The target is the bacterial UPF0223 protein BL05148, with the sequence: MEEGYQYPMNEDWSTEEAIDVISFFQAVELAYEKGVERDVLMSAYRRFKEIVPGKAEEKKLCSQFEEASDYSPYQAVKKAKEQTEDTKIKM

The starting binder is an antibody Fv, with heavy (H:) and light (L:) chains each numbered sequentially: VH: QVQLVQSGAEVKKPGSSVKVSCKASGYTFDLFSISWVRQAPGQGLEWMGRIIERLGFKNYAQKFQGRVTITADKSTSTAYMELSSLRSEDTAVYYCARGYIIVSLPANLQYWGQGTTVTVSS VL: QSVLTQPPSASGTPGQRVTISCSGSSSNIGGGVVNWYQQLPGTAPKLLIYDNDYRHRGVPDRFSGSKSGTSASLAISGLQSEDEADYYCAAYDDSTKSGVFGGGIKLTVL

Predicted starting complex, target first:
Amino acid sequence: MEEGYQYPMNEDWSTEEAIDVISFFQAVELAYEKGVERDVLMSAYRRFKEIVPGKAEEKKLCSQFEEASDYSPYQAVKKAKEQTEDTKIKM
Amino acid sequence: QVQLVQSGAEVKKPGSSVKVSCKASGYTFDLFSISWVRQAPGQGLEWMGRIIERLGFKNYAQKFQGRVTITADKSTSTAYMELSSLRSEDTAVYYCARGYIIVSLPANLQYWGQGTTVTVSS
Amino acid sequence: QSVLTQPPSASGTPGQRVTISCSGSSSNIGGGVVNWYQQLPGTAPKLLIYDNDYRHRGVPDRFSGSKSGTSASLAISGLQSEDEADYYCAAYDDSTKSGVFGGGIKLTVL
């Protein structure tokens, strides 16, 4: 484990789906650390929602991630949605 | 500003190899992917493959598997594409392009290099 | 033959609205997103639309994208002479694990 925590996982995901979910959580990490381009975070989030369309499962996975990392996917995505400019998101 | 600057035009003989470089600037190199796309004269765009350096991940279109090698050097912010066993039908303009680190979005390419003309003839 | 199918050409007159089509399958457009590129003669392609209907930075709002089922469309309203170019759709194809482009469509402005 690279950072002392594991990303939330679902055994039903294909290898590519799992990687794309991890890439969303990594985009959230970037938002809190160095900053991430708005379109990068939003494209990763949209892909995540294709994989996890249900609101209940989304909340569960994002809560698991936040519990482990102390980073909030909800707050990062909310900030990205609220910005109208194509700029970096830095939490 | 994001820039991708490619190496100059090449003239090659059949059976040889070519290695095209793509120097990136204006962003943090390993936070994005680099894809390679080529275009033969009068033809359309053809996706060749990509590298996502941060993930240690690369993949190639089946057509080029075994002949193409895509690499990157984070320390110089440079990606490379090497195509071996060149044939006349490999004559094309070769582009590098910056994309996302999402495996399922390889064709979301926001910024493109100027292109490198590779001519394969005897 | 291209995995994504586009008609080879289209035309319109200044001020009109044109729609450029792209047909795919459940393994590409149907299961994912479509991007659109403009290529002016002698230049590199330029991203116009990403993730089906989002305009890239600096793209005029007269360009718009949409997706329905396994097909996608790029619409250009208020057609201008500088819109004369080749247009490509692009997607991820899950069956080949690769990026794929349409064959391109040459738009002529009359």
């Amino acid at each position: 484990m690279e950072e002392g925590y594991q990303y939330p996982m679902n055994e039903d995901w294909s290898t590519e789906e799992a990687i794309d979910v991890i890439s969303f959580f990594q985009a959230v990490e970037l938002a809190y650390e160095k900053g991430v381009e708005r379109d990068v975070l939003m494209s990763a989030y949209r892909r995540f929602k294709e994989i996890v369309p249900g609101k209940a499962e989304e909340k569960k996975l994002c809560s698991q991630f936040e519990e482990a990392s102390d980073y909030s996917p909800y707050q990062a995505v909310k900030k990205a949605k609220e910005q109208t400019e194509d700029t970096k998101i830095k939490m | 500003q994001v820039q991708l600057v490619q190496s100059g035009a090449e003239v090659k003989k059949p059976g040889s190899s070519v290695k095209v470089s793509c120097k990136a600037s204006g962003y943090t190199f390993d936070l994005f992917s680099i894809s390679w796309v080529r275009q033969a004269p009068g033809q359309g765009l053809e996706w060749m493959g990509r590298i996502i350096e941060r993930l240690g991940f690369k993949n190639y279109a089946q057509k080029f598997q075994g002949r193409v090698t895509i690499t990157a050097d984070k320390s110089t912010s440079t990606a490379y594409m090497e195509l071996s066993s060149l044939r006349s039908e490999d004559t094309a303009v070769y582009y590098c392009a910056r994309g996302y680190i999402i495996v399922s979005l390889p064709a979301n390419l926001q910024y493109w290099g100027q292109g490198t003309t590779v001519t394969v003839s005897s | 033959q291209s995995v994504l199918t586009q008609p080879p050409s289209a035309s319109g007159t200044p001020g009109q609205r044109v729609t450029i089509s792209c047909s795919g399958s459940s393994s590409n457009i149907g299961g994912g997103v479509v991007n659109w590129y403009q290529q002016l003669p002698g230049t590199a392609p330029k991203l116009l639309i990403y993730d089906n209907d989002y305009r890239h930075r600096g793209v005029p709002d007269r360009f718009s994208g949409s997706k329905s089922g396994t097909s996608a469309s790029l619409a250009i309203s208020g057609l201008q002479s500088e819109d004369e170019a080749d247009y490509y759709c692009a997607a991820y194809d899950d069956s080949t694990k690769s990026g794929v482009f349409g064959g391109g469509i040459k738009l002529t402005v009359l």

All structures and changes in binding described here are computed predictions rather than measurements.

Carrying H:leucine 55 to phenylalanine, the first mutant is predicted to bind more strongly than the starting design. In CDR-H2, the leucine only grazes the target's Ile19, Ser23 and Gln26, whereas the phenylalanine rests against Ile19 and Ile22. The larger ring probably reaches a hydrophobic patch on this helix that leucine covers poorly. Elsewhere, H:Arg54 gains a hydrogen bond to target Gln26, and H:Phe32 loses contact with target Glu37. This mutant becomes the reference, the best design so far, on which further mutations are made and judged.

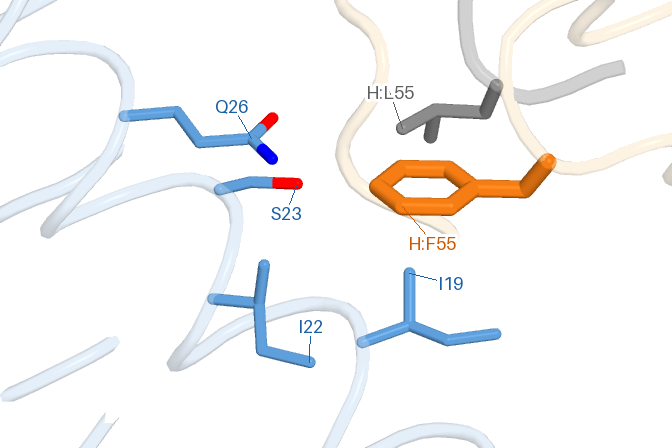
H:leucine 55 to phenylalanine, with the old side chain in gray, the new one in orange, and target Ile19, Ile22, Ser23 and Gln26 in blue. Here and below, any dashes link polar atoms that lie close in one sampled model; the text counts only contacts that most of the models share.

For H:serine 104 to arginine, the prediction is a large improvement. The serine, in CDR-H3, hydrogen bonds to target Asp20 and Arg47. The arginine bonds to Asp20 through its backbone and lies against Arg47 despite their like charges, so its own contacts do not readily explain the gain. The benefit may be indirect: H:Tyr100 leaves target Ser43, settles against Ser23 and hydrogen bonds to the backbone of Ser23 and Ala27. Meanwhile, H:Leu31 and H:Phe32 draw back from target Leu30 and Val40. The arginine is kept in the new reference.

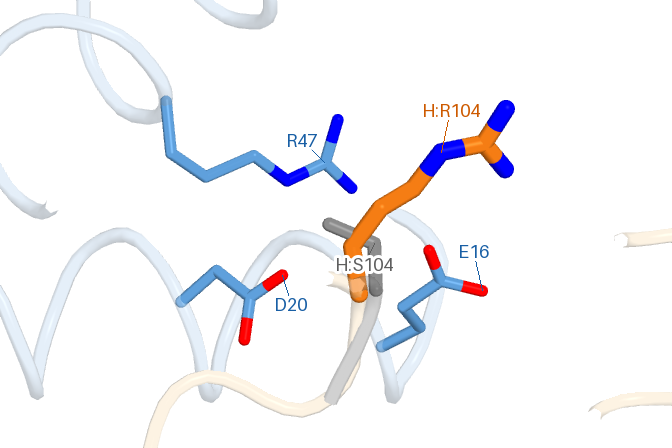
H:serine 104 to arginine, with target Glu16, Asp20 and Arg47.

In the model, H:isoleucine 102 to arginine appears to compromise binding severely. This CDR-H3 isoleucine sits among target Asp20, Ser43, Ala44 and Arg47. The arginine reaches a salt bridge with target Glu50, but of the former neighbours it retains only the like-charged Arg47. H:Tyr100 also loses target Ser23, and H:Arg54 its bond to Gln26. The ion pair and some added packing elsewhere seem poor compensation for a snug nonpolar fit, so isoleucine stays.

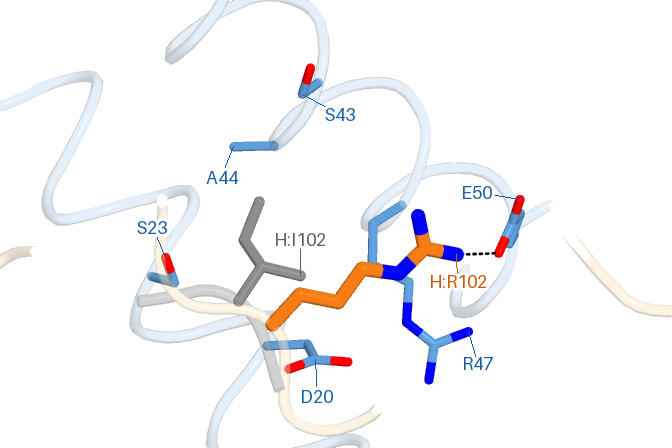
H:isoleucine 102 to arginine, with target Asp20, Ser43, Ala44, Arg47 and Glu50.

The combination of H:threonine 28 to serine, H:arginine 54 to tyrosine, H:tyrosine 100 to valine and H:tyrosine 111 to isoleucine counts as a loss for predicted binding. H:Ser28 lacks the threonine's hydrogen bond to target Lys34, and H:Tyr54 keeps target Gln26 but gives up a salt bridge with Glu2. H:Val100 still meets target Val40 without reaching Ser23 or Ala27, while H:Ile111 loses a marginal contact with Glu37. The missing polar interactions are a plausible cause, although no single mutation can be blamed. None is retained.

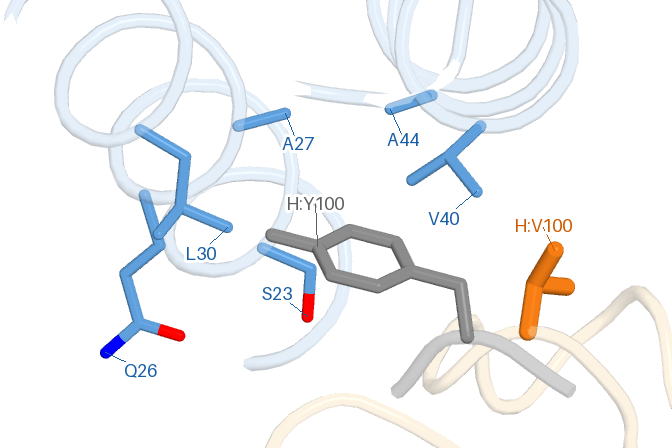
H:tyrosine 100 to valine, with target Ser23, Gln26, Ala27 and Val40.

With H:threonine 28 to arginine, H:phenylalanine 55 to methionine, H:tyrosine 111 to threonine and L:tyrosine 50 to phenylalanine, the binder is expected to be far weaker than the reference. H:Arg28 replaces a hydrogen bond to target Lys34 with a like charge beside it. H:Met55 trades target Ile22 for Ser23, H:Thr111 makes no stable contact, and L:Phe50 lacks the hydroxyl that bonds to target Arg38. H:Tyr100 again loses its hold on the target backbone. These effects cannot be separated here, and the set is discarded.

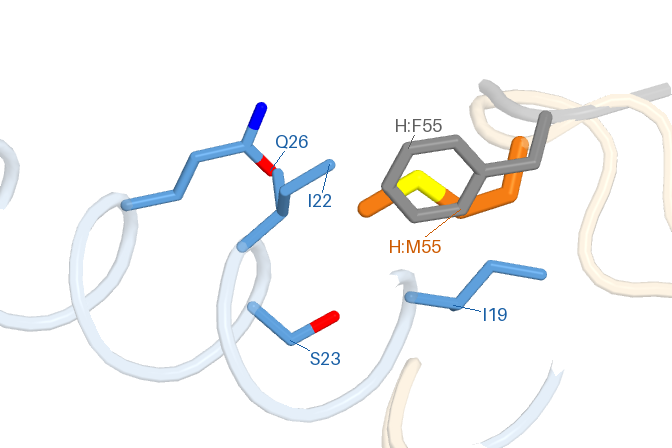
H:phenylalanine 55 to methionine, with target Ile19, Ile22, Ser23 and Gln26.

For L:arginine 57 to lysine, the computed result is a neutral change. Both residues lie against target Asp86 from CDR-L2, which suggests that either long, positively charged side chain serves. The reference keeps its arginine.

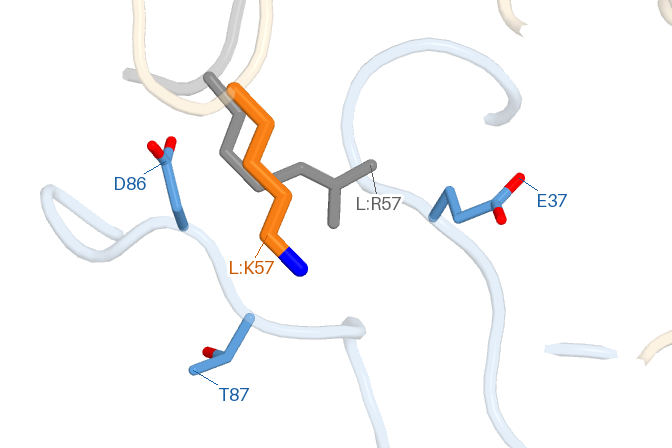
L:arginine 57 to lysine, with target Glu37, Asp86 and Thr87.

As modelled, H:phenylalanine 57 to tyrosine appears to be neutral. The phenylalanine, in CDR-H2, has no persistent contact with the target, and the tyrosine merely brushes target Ile19. The added hydroxyl seems to find no partner, and the mutation is not adopted.

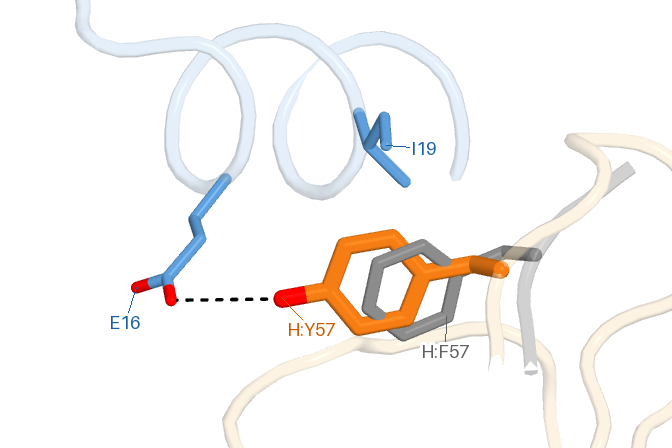
H:phenylalanine 57 to tyrosine, with target Glu16 and Ile19.

L:aspartate 53 to glutamate can be called neutral for predicted binding. A faint contact between this CDR-L2 position and target Arg46 disappears, as does the contact of L:Tyr54 with target Met42. Neither seems to contribute much, and the reference is unchanged.

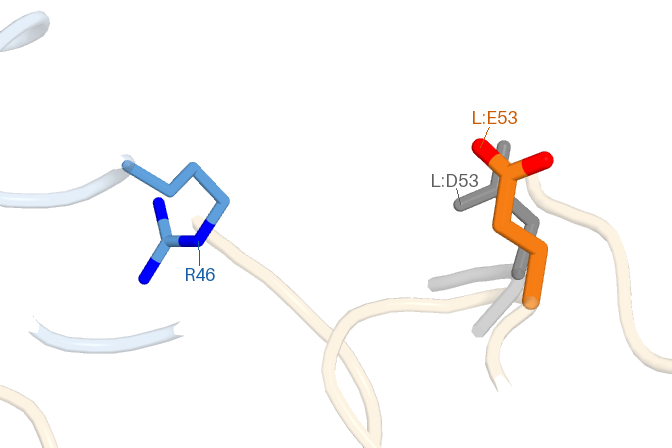
L:aspartate 53 to glutamate, with target Arg46.

Carrying L:tyrosine 50 to phenylalanine alone, the mutant is predicted to bind about as well as the reference. This framework residue loses its hydrogen bond to target Arg38, but the ring stays against Asp39 and also meets Met42. L:Asp51 loses its salt bridge with target Arg46. The hydroxyl thus appears dispensable, and its removal alone is unlikely to explain the earlier combined mutant that contains it. The reference stands.

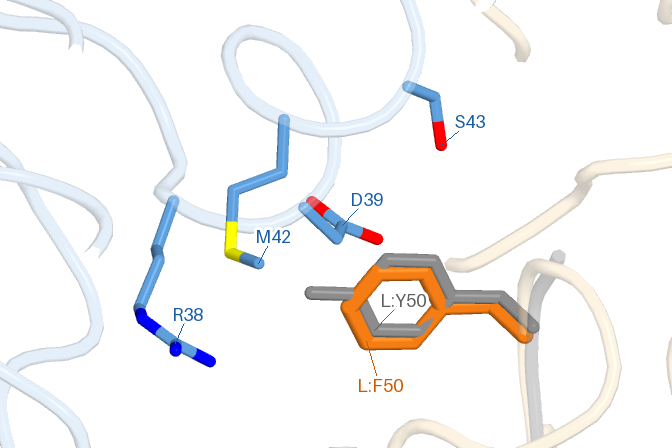
L:tyrosine 50 to phenylalanine, with target Arg38, Asp39, Met42 and Ser43.

For L:tyrosine 50 to methionine, the prediction is a setback. Like phenylalanine, methionine keeps target Asp39 and loses the bond to Arg38, so the difference probably lies in the missing ring. H:Tyr100 also exchanges its bonds to the backbone of target Ser23 and Ala27 for one to Asp39. A rigid aromatic group here may help hold CDR-H3 in place, and the tyrosine is retained.

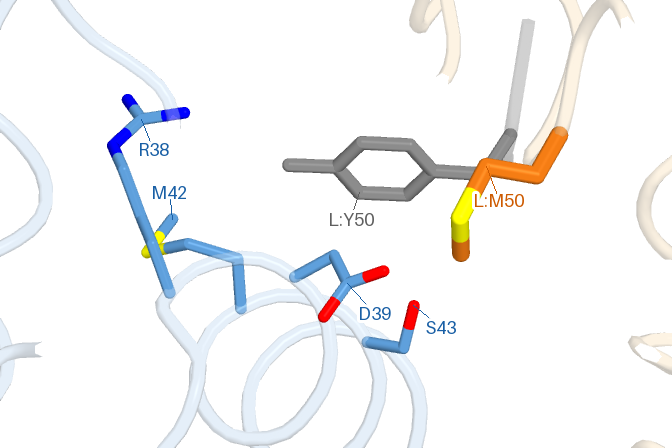
L:tyrosine 50 to methionine, with target Arg38, Asp39, Met42 and Ser43.

According to the calculation, H:threonine 28 to glutamate appears to leave binding much as it is. The threonine, in CDR-H1, hydrogen bonds to target Lys34, whereas the glutamate only skims it. Either the bond matters little or attraction between the opposite charges offsets its loss. The mutation is not carried forward.

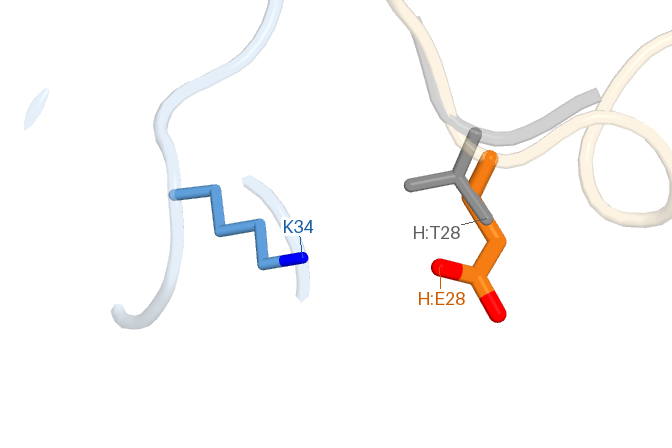
H:threonine 28 to glutamate, with target Lys34.

H:tyrosine 100 to aspartate ranks as a heavy loss for predicted binding. From CDR-H3, the tyrosine spans target Ser23, Ala27 and Val40 and hydrogen bonds to the helix backbone. The much shorter aspartate scarcely reaches Val40 and Ser43, and L:Tyr50 loses its bond to target Arg38. As the valine-containing mutant also suggests, this site probably needs the reach of a large ring with a polar tip. Tyrosine remains.

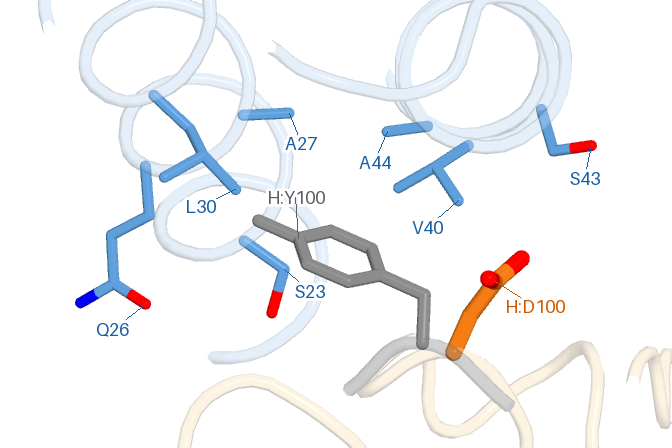
H:tyrosine 100 to aspartate, with target Ser23, Ala27, Val40 and Ser43.

With H:isoleucine 102 to glutamine, the binder is expected to be far weaker than the reference. The model cannot place this mutant reliably on the target, so what replaces the contacts with target Asp20, Ser43, Ala44 and Arg47 is unknown. Since uncharged glutamine fares badly, as arginine does, the loss of a branched hydrophobic side chain is a likelier shared cause than charge repulsion. The isoleucine is kept.

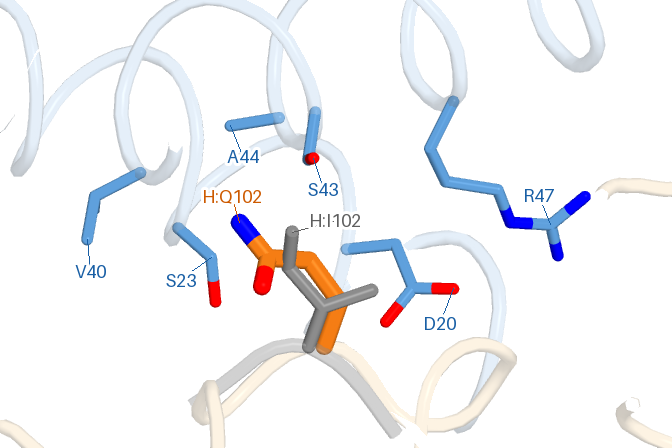
H:isoleucine 102 to glutamine, with target Asp20, Ser43, Ala44 and Arg47.

For H:arginine 54 to leucine, H:arginine 104 to lysine, L:tyrosine 50 to lysine and L:aspartate 94 to alanine together, the computed result is a large setback. In the reference, H:Arg54 engages target Glu2 and Gln26, H:Arg104 meets Asp20 and Arg47, and L:Tyr50 meets Arg38 and Asp39. L:Asp94 sits near the like-charged target Glu16, but any relief from removing that charge appears to be outweighed. No dependable structure emerges for the mutant, so contacts cannot locate the fault, and the set is rejected.

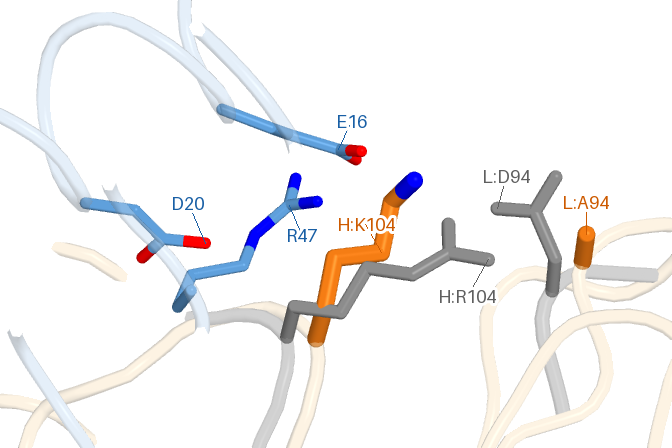
H:arginine 104 to lysine and L:aspartate 94 to alanine, with target Glu16, Asp20 and Arg47.

In the model, H:arginine 54 to serine appears to weaken binding. The arginine extends from CDR-H2 to form a salt bridge with target Glu2, and lies along Gln26 while hydrogen bonding to it. Serine makes no lasting contact, presumably because it is too short. The reference keeps the arginine.

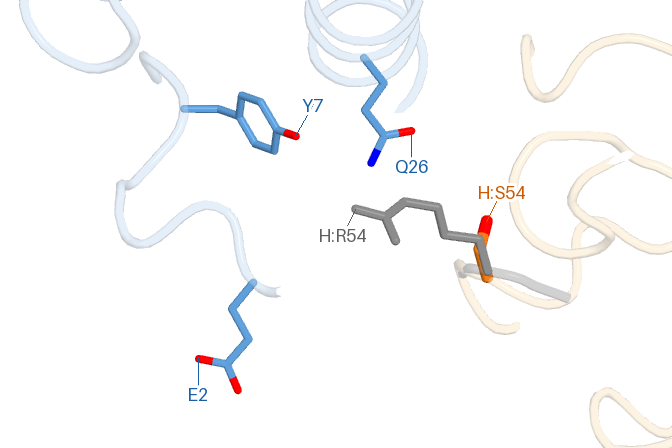
H:arginine 54 to serine, with target Glu2, Tyr7 and Gln26.

The combination of H:leucine 31 to lysine, H:isoleucine 52 to leucine, H:phenylalanine 57 to tyrosine and L:glycine 31 to arginine counts as a gain for predicted binding. In CDR-H1, H:Leu31 hardly reaches target Leu30, whereas H:Lys31 lies against Gln26 and bonds to it through its own backbone. H:Tyr57, neutral on its own, brushes target Ile19, and positions H:52 and L:31 make no stable target contact before or after. H:Arg54 gains a hydrogen bond to target Tyr7, while L:Tyr50 loses its bond to Arg38. Closer engagement around Gln26 is a plausible explanation, but the lysine is not tested alone and cannot be given the credit. All four mutations enter the reference.

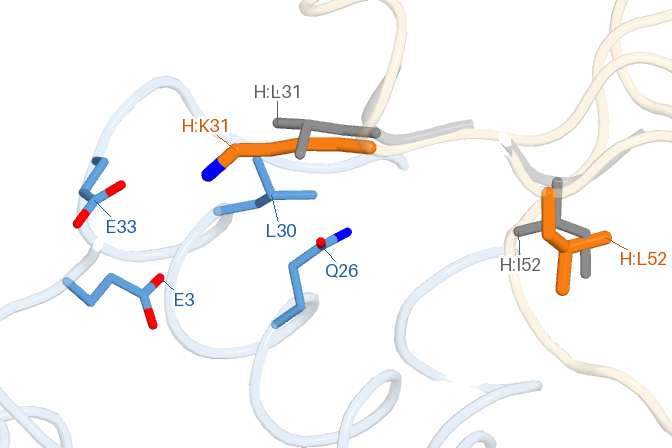
H:leucine 31 to lysine and H:isoleucine 52 to leucine, with target Glu3, Gln26, Leu30 and Glu33.

This mutant is the best of the series and is predicted to bind far better than the starting design, through a confidently modelled interface. It carries H:Lys31, H:Leu52, H:Phe55, H:Tyr57, H:Arg104 and L:Arg31, and its sequence is: VH: QVQLVQSGAEVKKPGSSVKVSCKASGYTFDKFSISWVRQAPGQGLEWMGRILERFGYKNYAQKFQGRVTITADKSTSTAYMELSSLRSEDTAVYYCARGYIIVRLPANLQYWGQGTTVTVSS VL: QSVLTQPPSASGTPGQRVTISCSGSSSNIGRGVVNWYQQLPGTAPKLLIYDNDYRHRGVPDRFSGSKSGTSASLAISGLQSEDEADYYCAAYDDSTKSGVFGGGIKLTVL

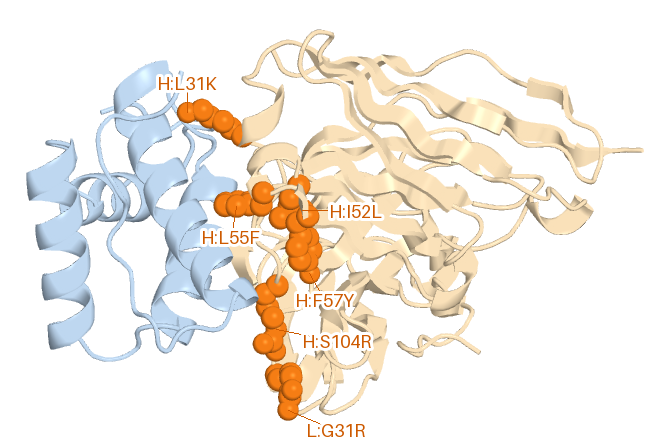
The final complex, with the target in pale blue, the binder in pale orange and the side chains that differ from the start as orange spheres.

Taken together, the predictions favor a binder that sets CDR-H3 firmly against the target's helices. They prefer tyrosine at H:100, bridging target Ser23, Ala27 and Val40, and a branched hydrophobic isoleucine at H:102, between target Asp20, Ala44 and Arg47. Arginine is strongly favored over serine at H:104, possibly through its effect on the rest of the loop. In CDR-H2, they favor an aromatic ring at H:55 over target Ile19 and Ile22, and a long hydrogen bond donor such as arginine at H:54, reaching Gln26. H:Lys31 adds contact with the same glutamine, although it is supported only together with its companion mutations. In the light chain, L:50 does best with an aromatic ring, with or without the hydroxyl.

The substitutions tested singly at H:28, H:57, L:53 and L:57 make little predicted difference. What the predictions disfavor is a polar or charged residue at H:102, a short side chain at H:100 or H:54, and a flexible chain in place of the ring at L:50. Charge pairing alone is a poor guide on this surface, since a mutant with a new salt bridge can fare far worse and one with like charges side by side far better. The modelled interface seems chiefly to reward side chains with the shape and reach to fit the helices.